The target is a glutathione peroxidase from Agaricales.

Target sequence: MFPRALYSRLPLHRPRPSSSSFVLSASFFASLFHIQPAASMSVKELVDSAIAENKIAIFSKSWCPYSKKAKALFAEEFPQVQTTIFELDERDDGSAIQEYLLKVSGQRTVPNIFVNGQHVGGSDDVRASFNQGKLAQLVNA

Starting minibinder: SAEMEMRELAESLIRLIRLAAAGGISRRTAIRRMRERINEKRRKYRGDPEAMRLLRMMMRMVETLQ

A model of the two together, with the target as the first chain:
Amino acid sequence: MFPRALYSRLPLHRPRPSSSSFVLSASFFASLFHIQPAASMSVKELVDSAIAENKIAIFSKSWCPYSKKAKALFAEEFPQVQTTIFELDERDDGSAIQEYLLKVSGQRTVPNIFVNGQHVGGSDDVRASFNQGKLAQLVNA
Amino acid sequence: SAEMEMRELAESLIRLIRLAAAGGISRRTAIRRMRERINEKRRKYRGDPEAMRLLRMMMRMVETLQ
Repeated sequence: MFPRALYSRLPLHRPRPSSSSFVLSASFFASLFHIQPAASMSVKELVDSAIAENKIAIFSKSWCPYSKKAKALFAEEFPQVQTTIFELDERDDGSAIQEYLLKVSGQRTVPNIFVNGQHVGGSDDVRASFNQGKLAQLVNA
Repeated sequence: SAEMEMRELAESLIRLIRLAAAGGISRRTAIRRMRERINEKRRKYRGDPEAMRLLRMMMRMVETLQ
């Protein structure tokens, strides 16, 4: 029942794949079932997936001192947990992301912090949550 | 059906790749999640030789990305 031609698409000779090779692997999986993947990821899909797939997601701006404080808190107190950071000032879709975050979280400002899919808030909110012991519970849930 | 679930698995792996390419998760995390999802189906379909052949082929592809 499954297509027999699938073997011909395996990479056989590369060392560790580059970023281009990683993205091209999507073509392998798509060819198995004649899937036509979307050309780009929508802002909604990106933000919803980032929040769902990252234990700690910080939407920030690279120049923002409060964003730096929040990043430092997670680096110091949860060093074994990867934090994924979205620098909205360094992305073409940054304004659209921020507008979508306002819609789904009620917060326009950065840093805008999510832990295990739960909206924590900004720099002061995450510090307060940490001091109350709630942040550790969210991270470890 | 097995074929429907294999298609859904492939779509899920494509989404992880696209998310990582857009900077939404790390490449390392995407690969780890891809392995987890393939292994879940390998456990469910151990008695289906055609499904297992496809799942091994998918796993081999993921392993070249590490």

Every structure and binding effect described here is computed, not measured.

Q: What happens if we change alanine 20 to tyrosine in the binder's first helix?

A: Predicted binding is improved, and the substitution is kept. Alanine touches only the target's Phe22, whereas tyrosine also reaches Ser19 and Val23. The larger ring probably helps by covering more of that target helix.

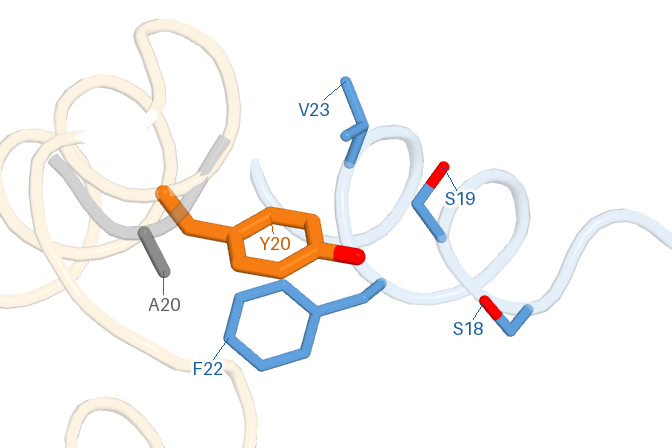
Alanine 20 to tyrosine, with the old side chain gray, the new one orange, and target Ser18, Ser19, Phe22 and Val23 blue. Dashes in these pictures mark polar contacts in a single prediction; only those that persist from model to model count as bonds in the text.

Q: What about alanine 10 to valine, with methionine 34 to glutamine in the second helix?

A: The pair is predicted to diminish binding greatly and is dropped. Ala10 lay against the target's Phe33, and Met34 against Phe22 and Phe29. No reliable complex emerges, so crowding by valine and misplaced polarity from glutamine remain guesses.

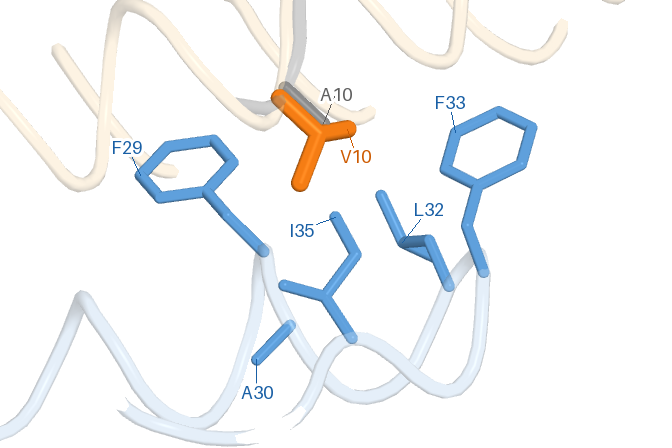
Alanine 10 to valine, overlaid on the earlier pose, near target Phe29, Phe33 and Ile35.

Q: Suppose we combine methionine 6 to isoleucine, arginine 15 to phenylalanine and methionine 57 to isoleucine?

A: Predicted binding is sharply reduced, so none is kept. Positions 6 and 57 still meet the target's Phe33 and Phe28, respectively, and Phe15 rests against target Met41, Glu45 and Ser49. Binder Leu19, Tyr20 and Leu54 lose contacts, however, suggesting a disturbed fit.

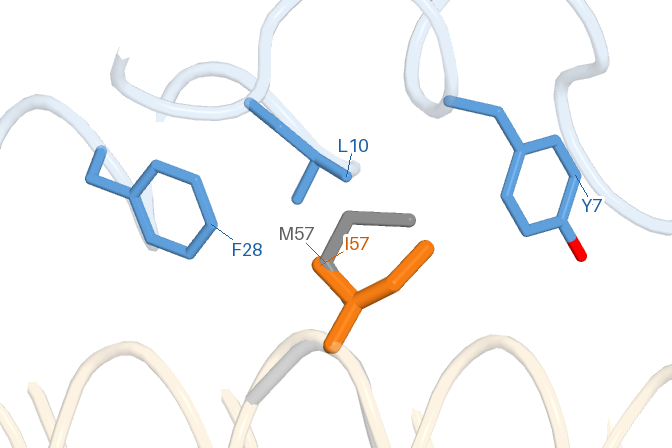
Methionine 57 to isoleucine near target Tyr7, Leu10 and Phe28, with the old binder overlaid on the new pose.

Q: How do glutamate 3 to tyrosine and arginine 18 to aspartate fare in the first helix?

A: Together they are predicted to boost binding, giving the best design so far. Tyr3 settles against the target's Phe33, which glutamate only grazed, while Asp18 gives up arginine's salt bridge to target Glu45 and hydrogen bond to Ala39. Aromatic contact may outweigh those losses, but neither substitution is tested alone.

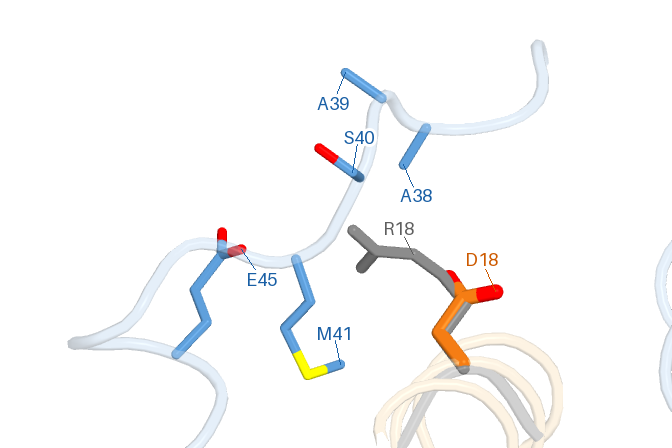
Arginine 18 to aspartate, near target Ala39, Met41 and Glu45.

Q: What follows from alanine 10 to valine, isoleucine 17 to phenylalanine and arginine 37 to alanine?

A: Predicted binding is greatly reduced, and the design is discarded. Val10 gains contact with the target's Phe29 and Ile35, but Phe17 loses isoleucine's hold on target Val23, Ser25 and Phe29. Arg37's salt bridge to target Glu53 also disappears. Any of these could contribute.

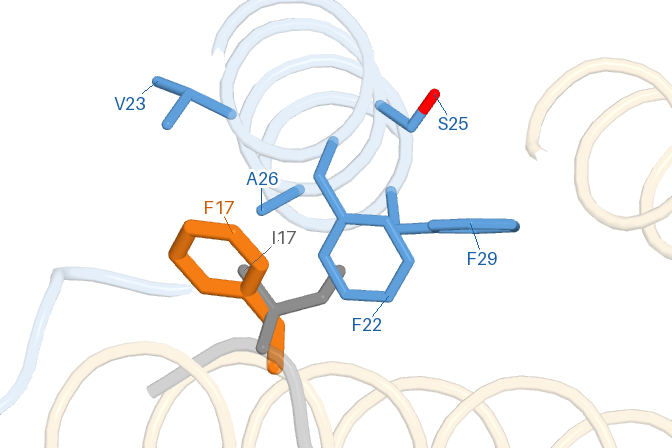
Isoleucine 17 to phenylalanine, beside target Phe22, Ala26 and Phe29.

Q: And isoleucine 17 to alanine with aspartate 18 to leucine?

A: This design is predicted to diminish binding and is set aside. Leu18 lies against the target's Met41, which aspartate hardly reached, but Ala17 retains only Phe22 from isoleucine's broad footprint on the target. The lost hydrophobic contact may outweigh the gain.

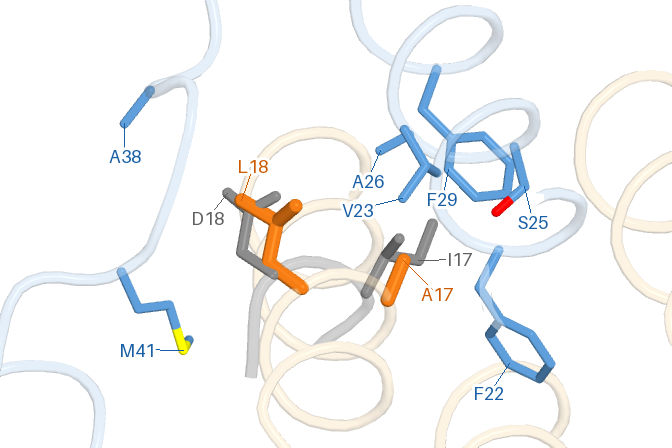
Isoleucine 17 to alanine and aspartate 18 to leucine, with target Phe22, Phe29 and Met41.

Q: What does alanine 10 to tryptophan do?

A: Predicted binding is severely reduced, so alanine stays. No dependable bound arrangement is found. Alanine sits directly against the target's Phe33, probably leaving too little room for a bulky indole ring.

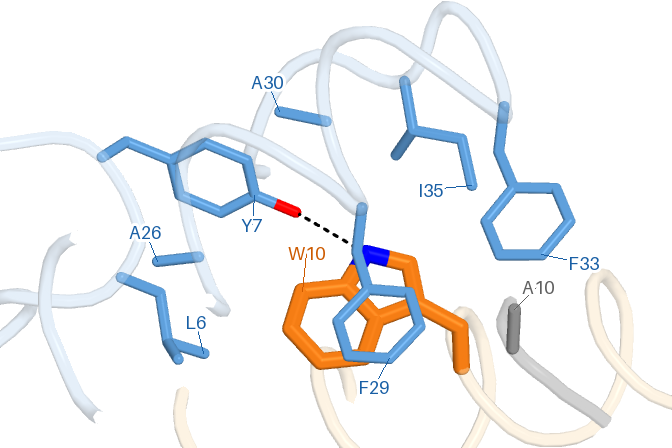
Alanine 10 to tryptophan, among target Phe29, Ala30, Phe33 and Ile35.

Q: What would you expect from leucine 13 to asparagine, glycine 23 to alanine and arginine 28 to asparagine?

A: They are predicted to diminish binding greatly and are not kept. Asn13 still meets the target's Phe29, but a polar amide probably suits that ring less than leucine does. In the binder's loop, position 23 only skims the target either way, while position 28 loses a faint contact with target Gln82. Their shares cannot be separated.

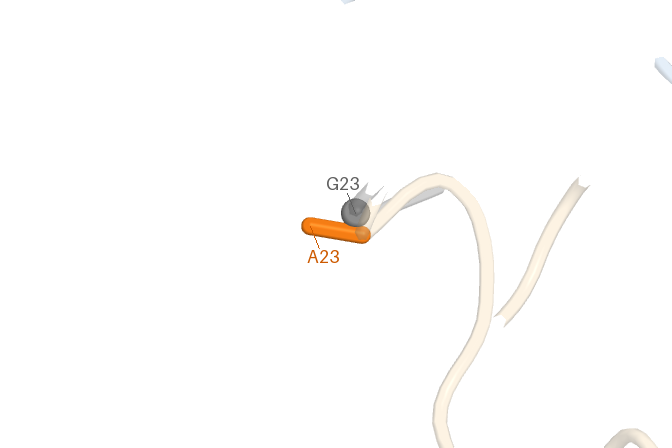
Glycine 23 to alanine, with the old binder overlaid on the new pose and no target residue close enough to draw.

Q: In the third helix, what comes of methionine 61 to glutamate?

A: Predicted binding is essentially unchanged, and methionine stays. Glutamate preserves contact with the target's Ser25, Phe28 and Phe29 and adds a hydrogen bond to Ser25. That bond may offset the cost of placing a charge beside aromatic rings.

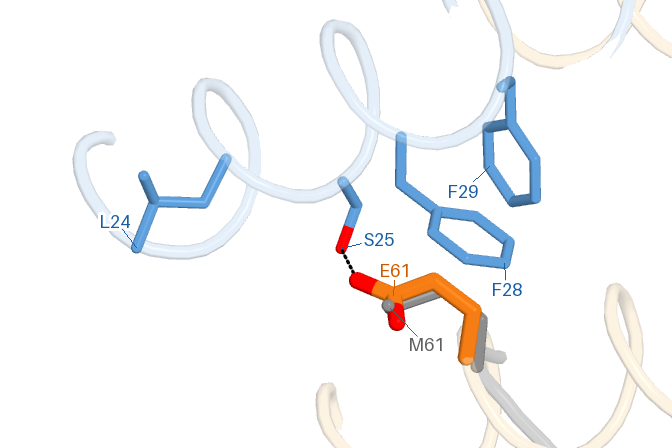
Methionine 61 to glutamate, beside target Ser25, Phe28 and Phe29.

Q: One turn away, what about methionine 58 to alanine?

A: Predicted binding is strongly reduced, and the substitution is rejected. Methionine nestles among the target's Phe29, Leu32 and Phe33, whereas alanine merely brushes Phe28 and Phe29. Shortening the side chain probably leaves a hydrophobic gap.

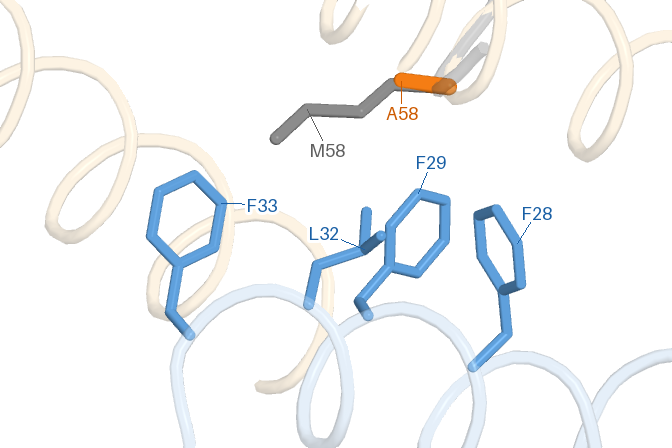
Methionine 58 to alanine, facing target Phe28, Phe29, Leu32 and Phe33.

Q: How does a design with arginine 7 to isoleucine, isoleucine 14 to leucine and methionine 58 to phenylalanine compare?

A: Its predicted binding is far weaker, so it is dropped. Arg7, Ile14 and Met58 all touched the target's hydrophobic stretch from Ala26 to Ile35. The replacements are all hydrophobic, so shape may be the problem, but there is no trustworthy complex to inspect.

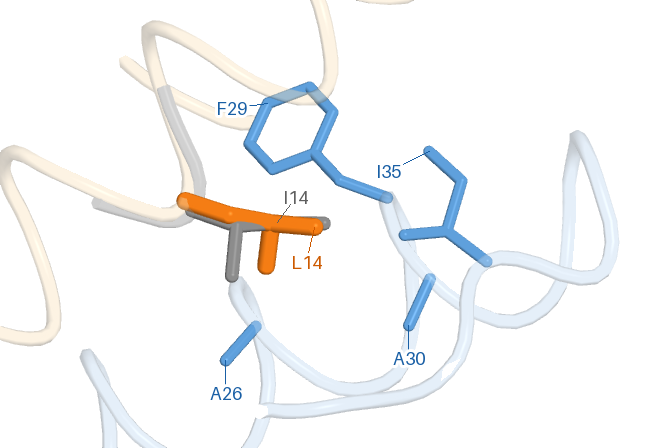
Isoleucine 14 to leucine, with target Ala26, Phe29, Ala30 and Ile35.

Q: What if isoleucine 17 to alanine and aspartate 18 to leucine come with methionine 57 to arginine?

A: This combination is predicted to boost binding and becomes the best design so far. Ala17 again touches only the target's Phe22, Leu18 meets Met41, and binder Tyr20 now engages target Arg16. Since the first two substitutions were unfavorable as a pair, Arg57 makes the difference in this setting. Its contacts do not explain why: like methionine, it only grazes target Phe28 and Leu32.

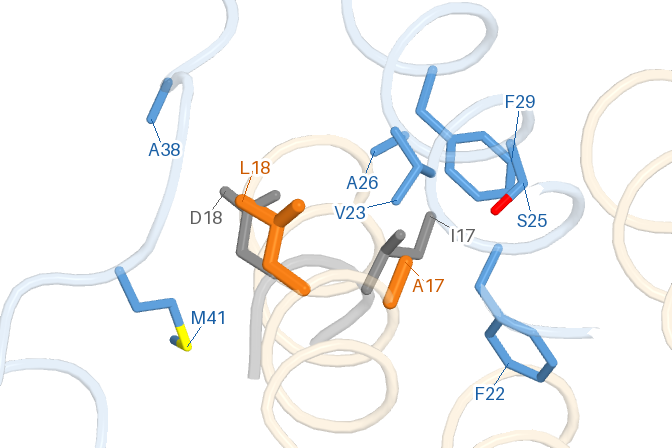
Isoleucine 17 to alanine and aspartate 18 to leucine, near target Phe22, Ala26 and Met41.

Q: What results from tyrosine 20 to leucine plus alanine 22 to methionine?

A: Predicted binding is reduced, and neither is kept. Met22 adds contact with the target's Ser40, Met41 and Leu46, but Leu20 keeps only target Phe22, losing the hydrogen bonds to Arg16 and Ser18. That loss plausibly dominates.

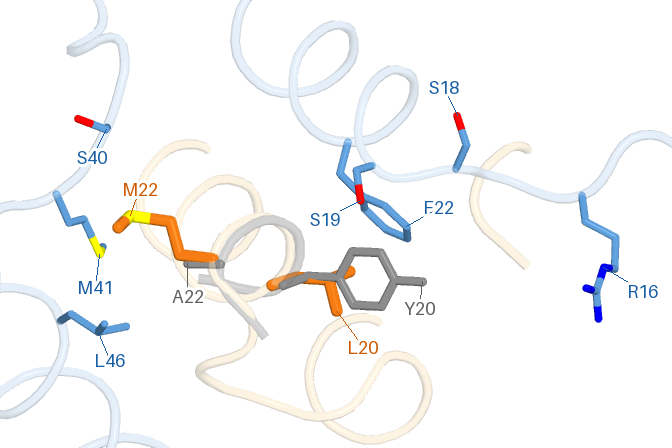
Tyrosine 20 to leucine and alanine 22 to methionine, with target Arg16, Phe22, Met41 and Leu46.

Q: And tyrosine 20 to alanine by itself?

A: The reversal is predicted to diminish binding greatly, so tyrosine remains. Alanine touches the target's Phe22 but loses Arg16, Ser18 and Ser19. Tyrosine's reach and hydrogen bonding both seem useful here.

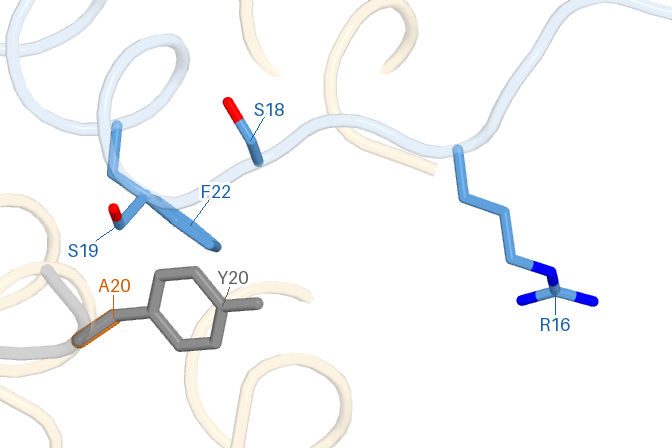
Tyrosine 20 to alanine, beside target Arg16, Ser18, Ser19 and Phe22.

Q: Suppose tyrosine 20 to alanine is joined by alanine 21 to glutamate and methionine 61 to glutamate?

A: Predicted binding is sharply reduced, and the best design so far stands. Glu21 leans on the target's Val23 and Glu61 hydrogen-bonds to Ser25, but these gains apparently cannot replace tyrosine's contacts.

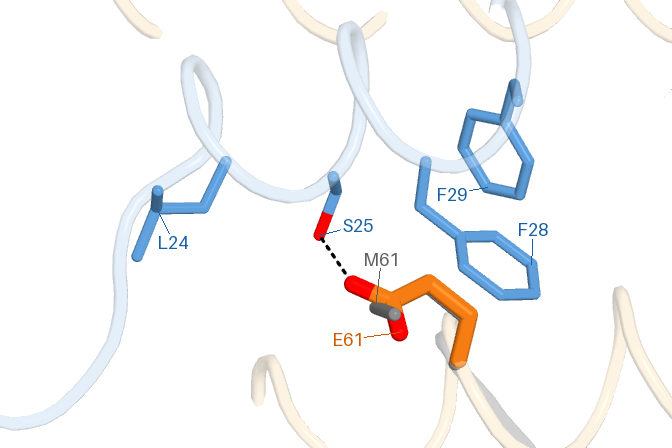
Methionine 61 to glutamate, near target Leu24, Ser25, Phe28 and Phe29.

Q: In the second helix, what does arginine 33 to tyrosine do?

A: It is predicted to diminish binding severely and is discarded. Arginine forms a salt bridge with the target's Glu53 and a hydrogen bond to its backbone. Neutral tyrosine makes neither, and the binder's loop loses hydrogen bonds to target Asn54 and Gln82, suggesting that arginine anchors this polar region.

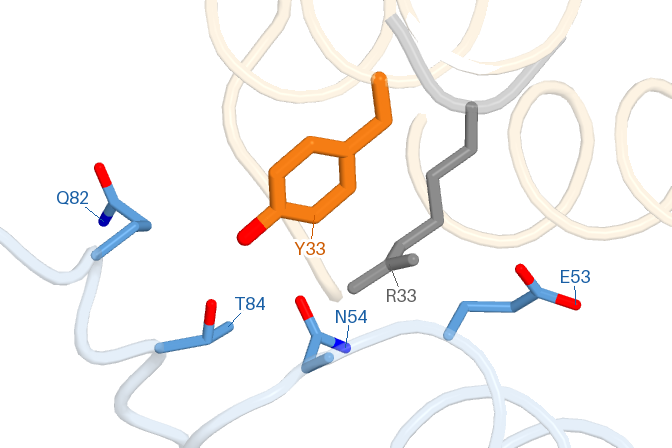
Arginine 33 to tyrosine, with target Glu53, Asn54, Gln82 and Thr84.

Q: What about glycine 24 to tyrosine, in the loop?

A: Predicted binding is greatly reduced, so glycine stays. Tyrosine reaches the target's Leu46, Phe86 and Arg91, but the binder loses backbone hydrogen bonds from position 24 to Asn54 and from Ala22 to Arg91. Glycine probably permits a turn that tyrosine distorts.

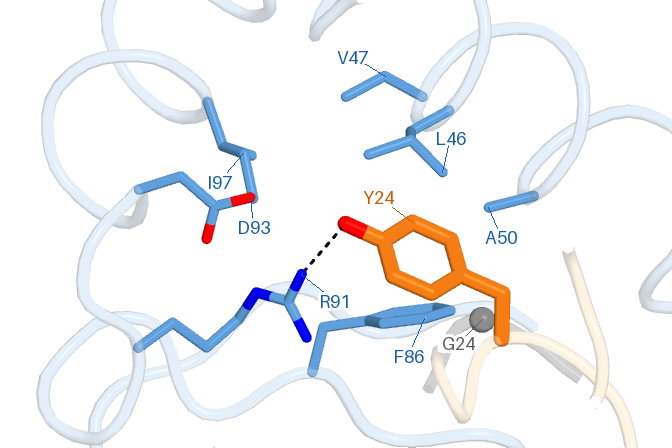
Glycine 24 to tyrosine, among target Leu46, Phe86 and Arg91.

Q: How do tyrosine 20 to alanine, isoleucine 25 to methionine and methionine 61 to glutamate fare together?

A: Predicted binding is reduced, and the design is set aside. Ala20 again retains only the target's Phe22, while Met25 lies against target Glu53 and Glu61 bonds to Ser25. The loss is milder than with Ala20 alone, so the other substitutions may partly compensate.

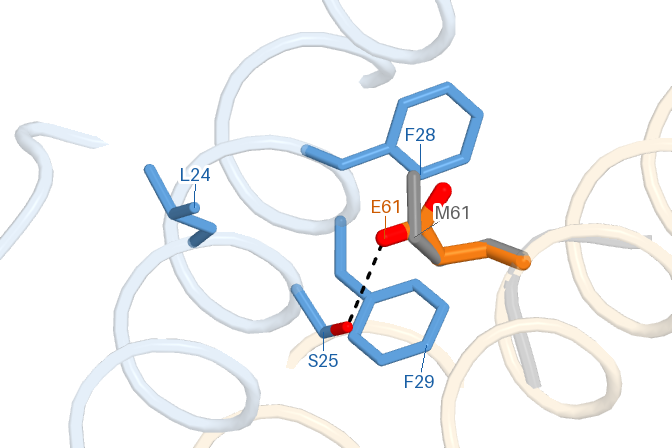
Methionine 61 to glutamate near target Ser25, Phe28 and Phe29, with the old binder overlaid on the new pose.

Q: What happens with tyrosine 3 to phenylalanine?

A: Predicted binding is about the same, and tyrosine is retained. Either ring rests on the target's Phe33, so the hydroxyl appears dispensable.

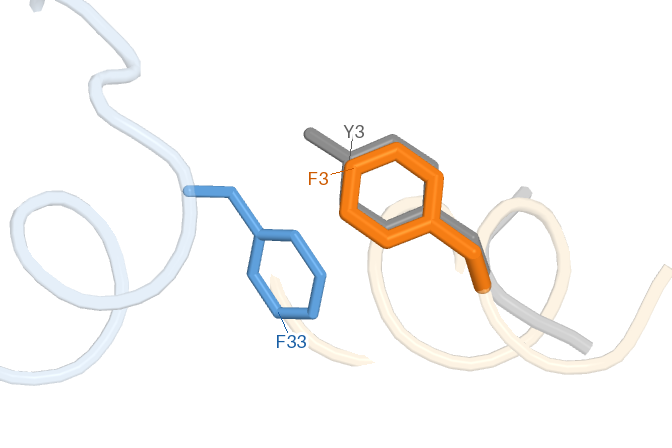
Tyrosine 3 to phenylalanine, beside target Phe33.

The best design overall carries glutamate 3 to tyrosine, isoleucine 17 to alanine, arginine 18 to leucine, alanine 20 to tyrosine and methionine 57 to arginine. Its interface is confidently modelled, and its predicted binding is greatly improved over the start.

Final sequence: SAYMEMRELAESLIRLALLYAAGGISRRTAIRRMRERINEKRRKYRGDPEAMRLLRRMMRMVETLQ

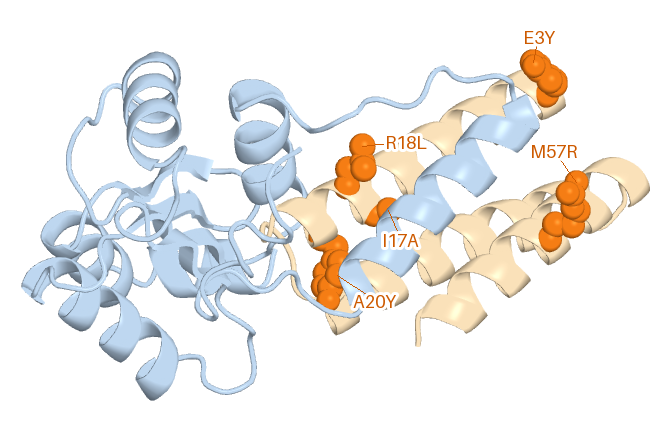
The final complex, with the target pale blue, the binder pale orange and side chains that differ from the start as orange spheres.

So what does this target want? The predictions favor a closely fitted hydrophobic face against its Phe22, Phe29 and Phe33. On the binder, that means a small Ala10, a long Met58, and a tyrosine at 20 that also reaches target Arg16 and Ser18. Binder Leu13 and Ile14 probably contribute, though they were changed only in combinations. Position 3 accepts tyrosine or phenylalanine, and position 61 tolerates glutamate. Arg57 is favored alongside Ala17 and Leu18, for reasons the contacts leave open.

Around the target's Glu53 and Asn54, the predictions favor a positively charged Arg33, possibly supported by Arg37, and a glycine at 24 in the binder's loop. They argue against adding bulk at 10 or 24, trimming 20 or 58 to alanine, or giving up the salt bridge at 33, even when a replacement brings new contacts.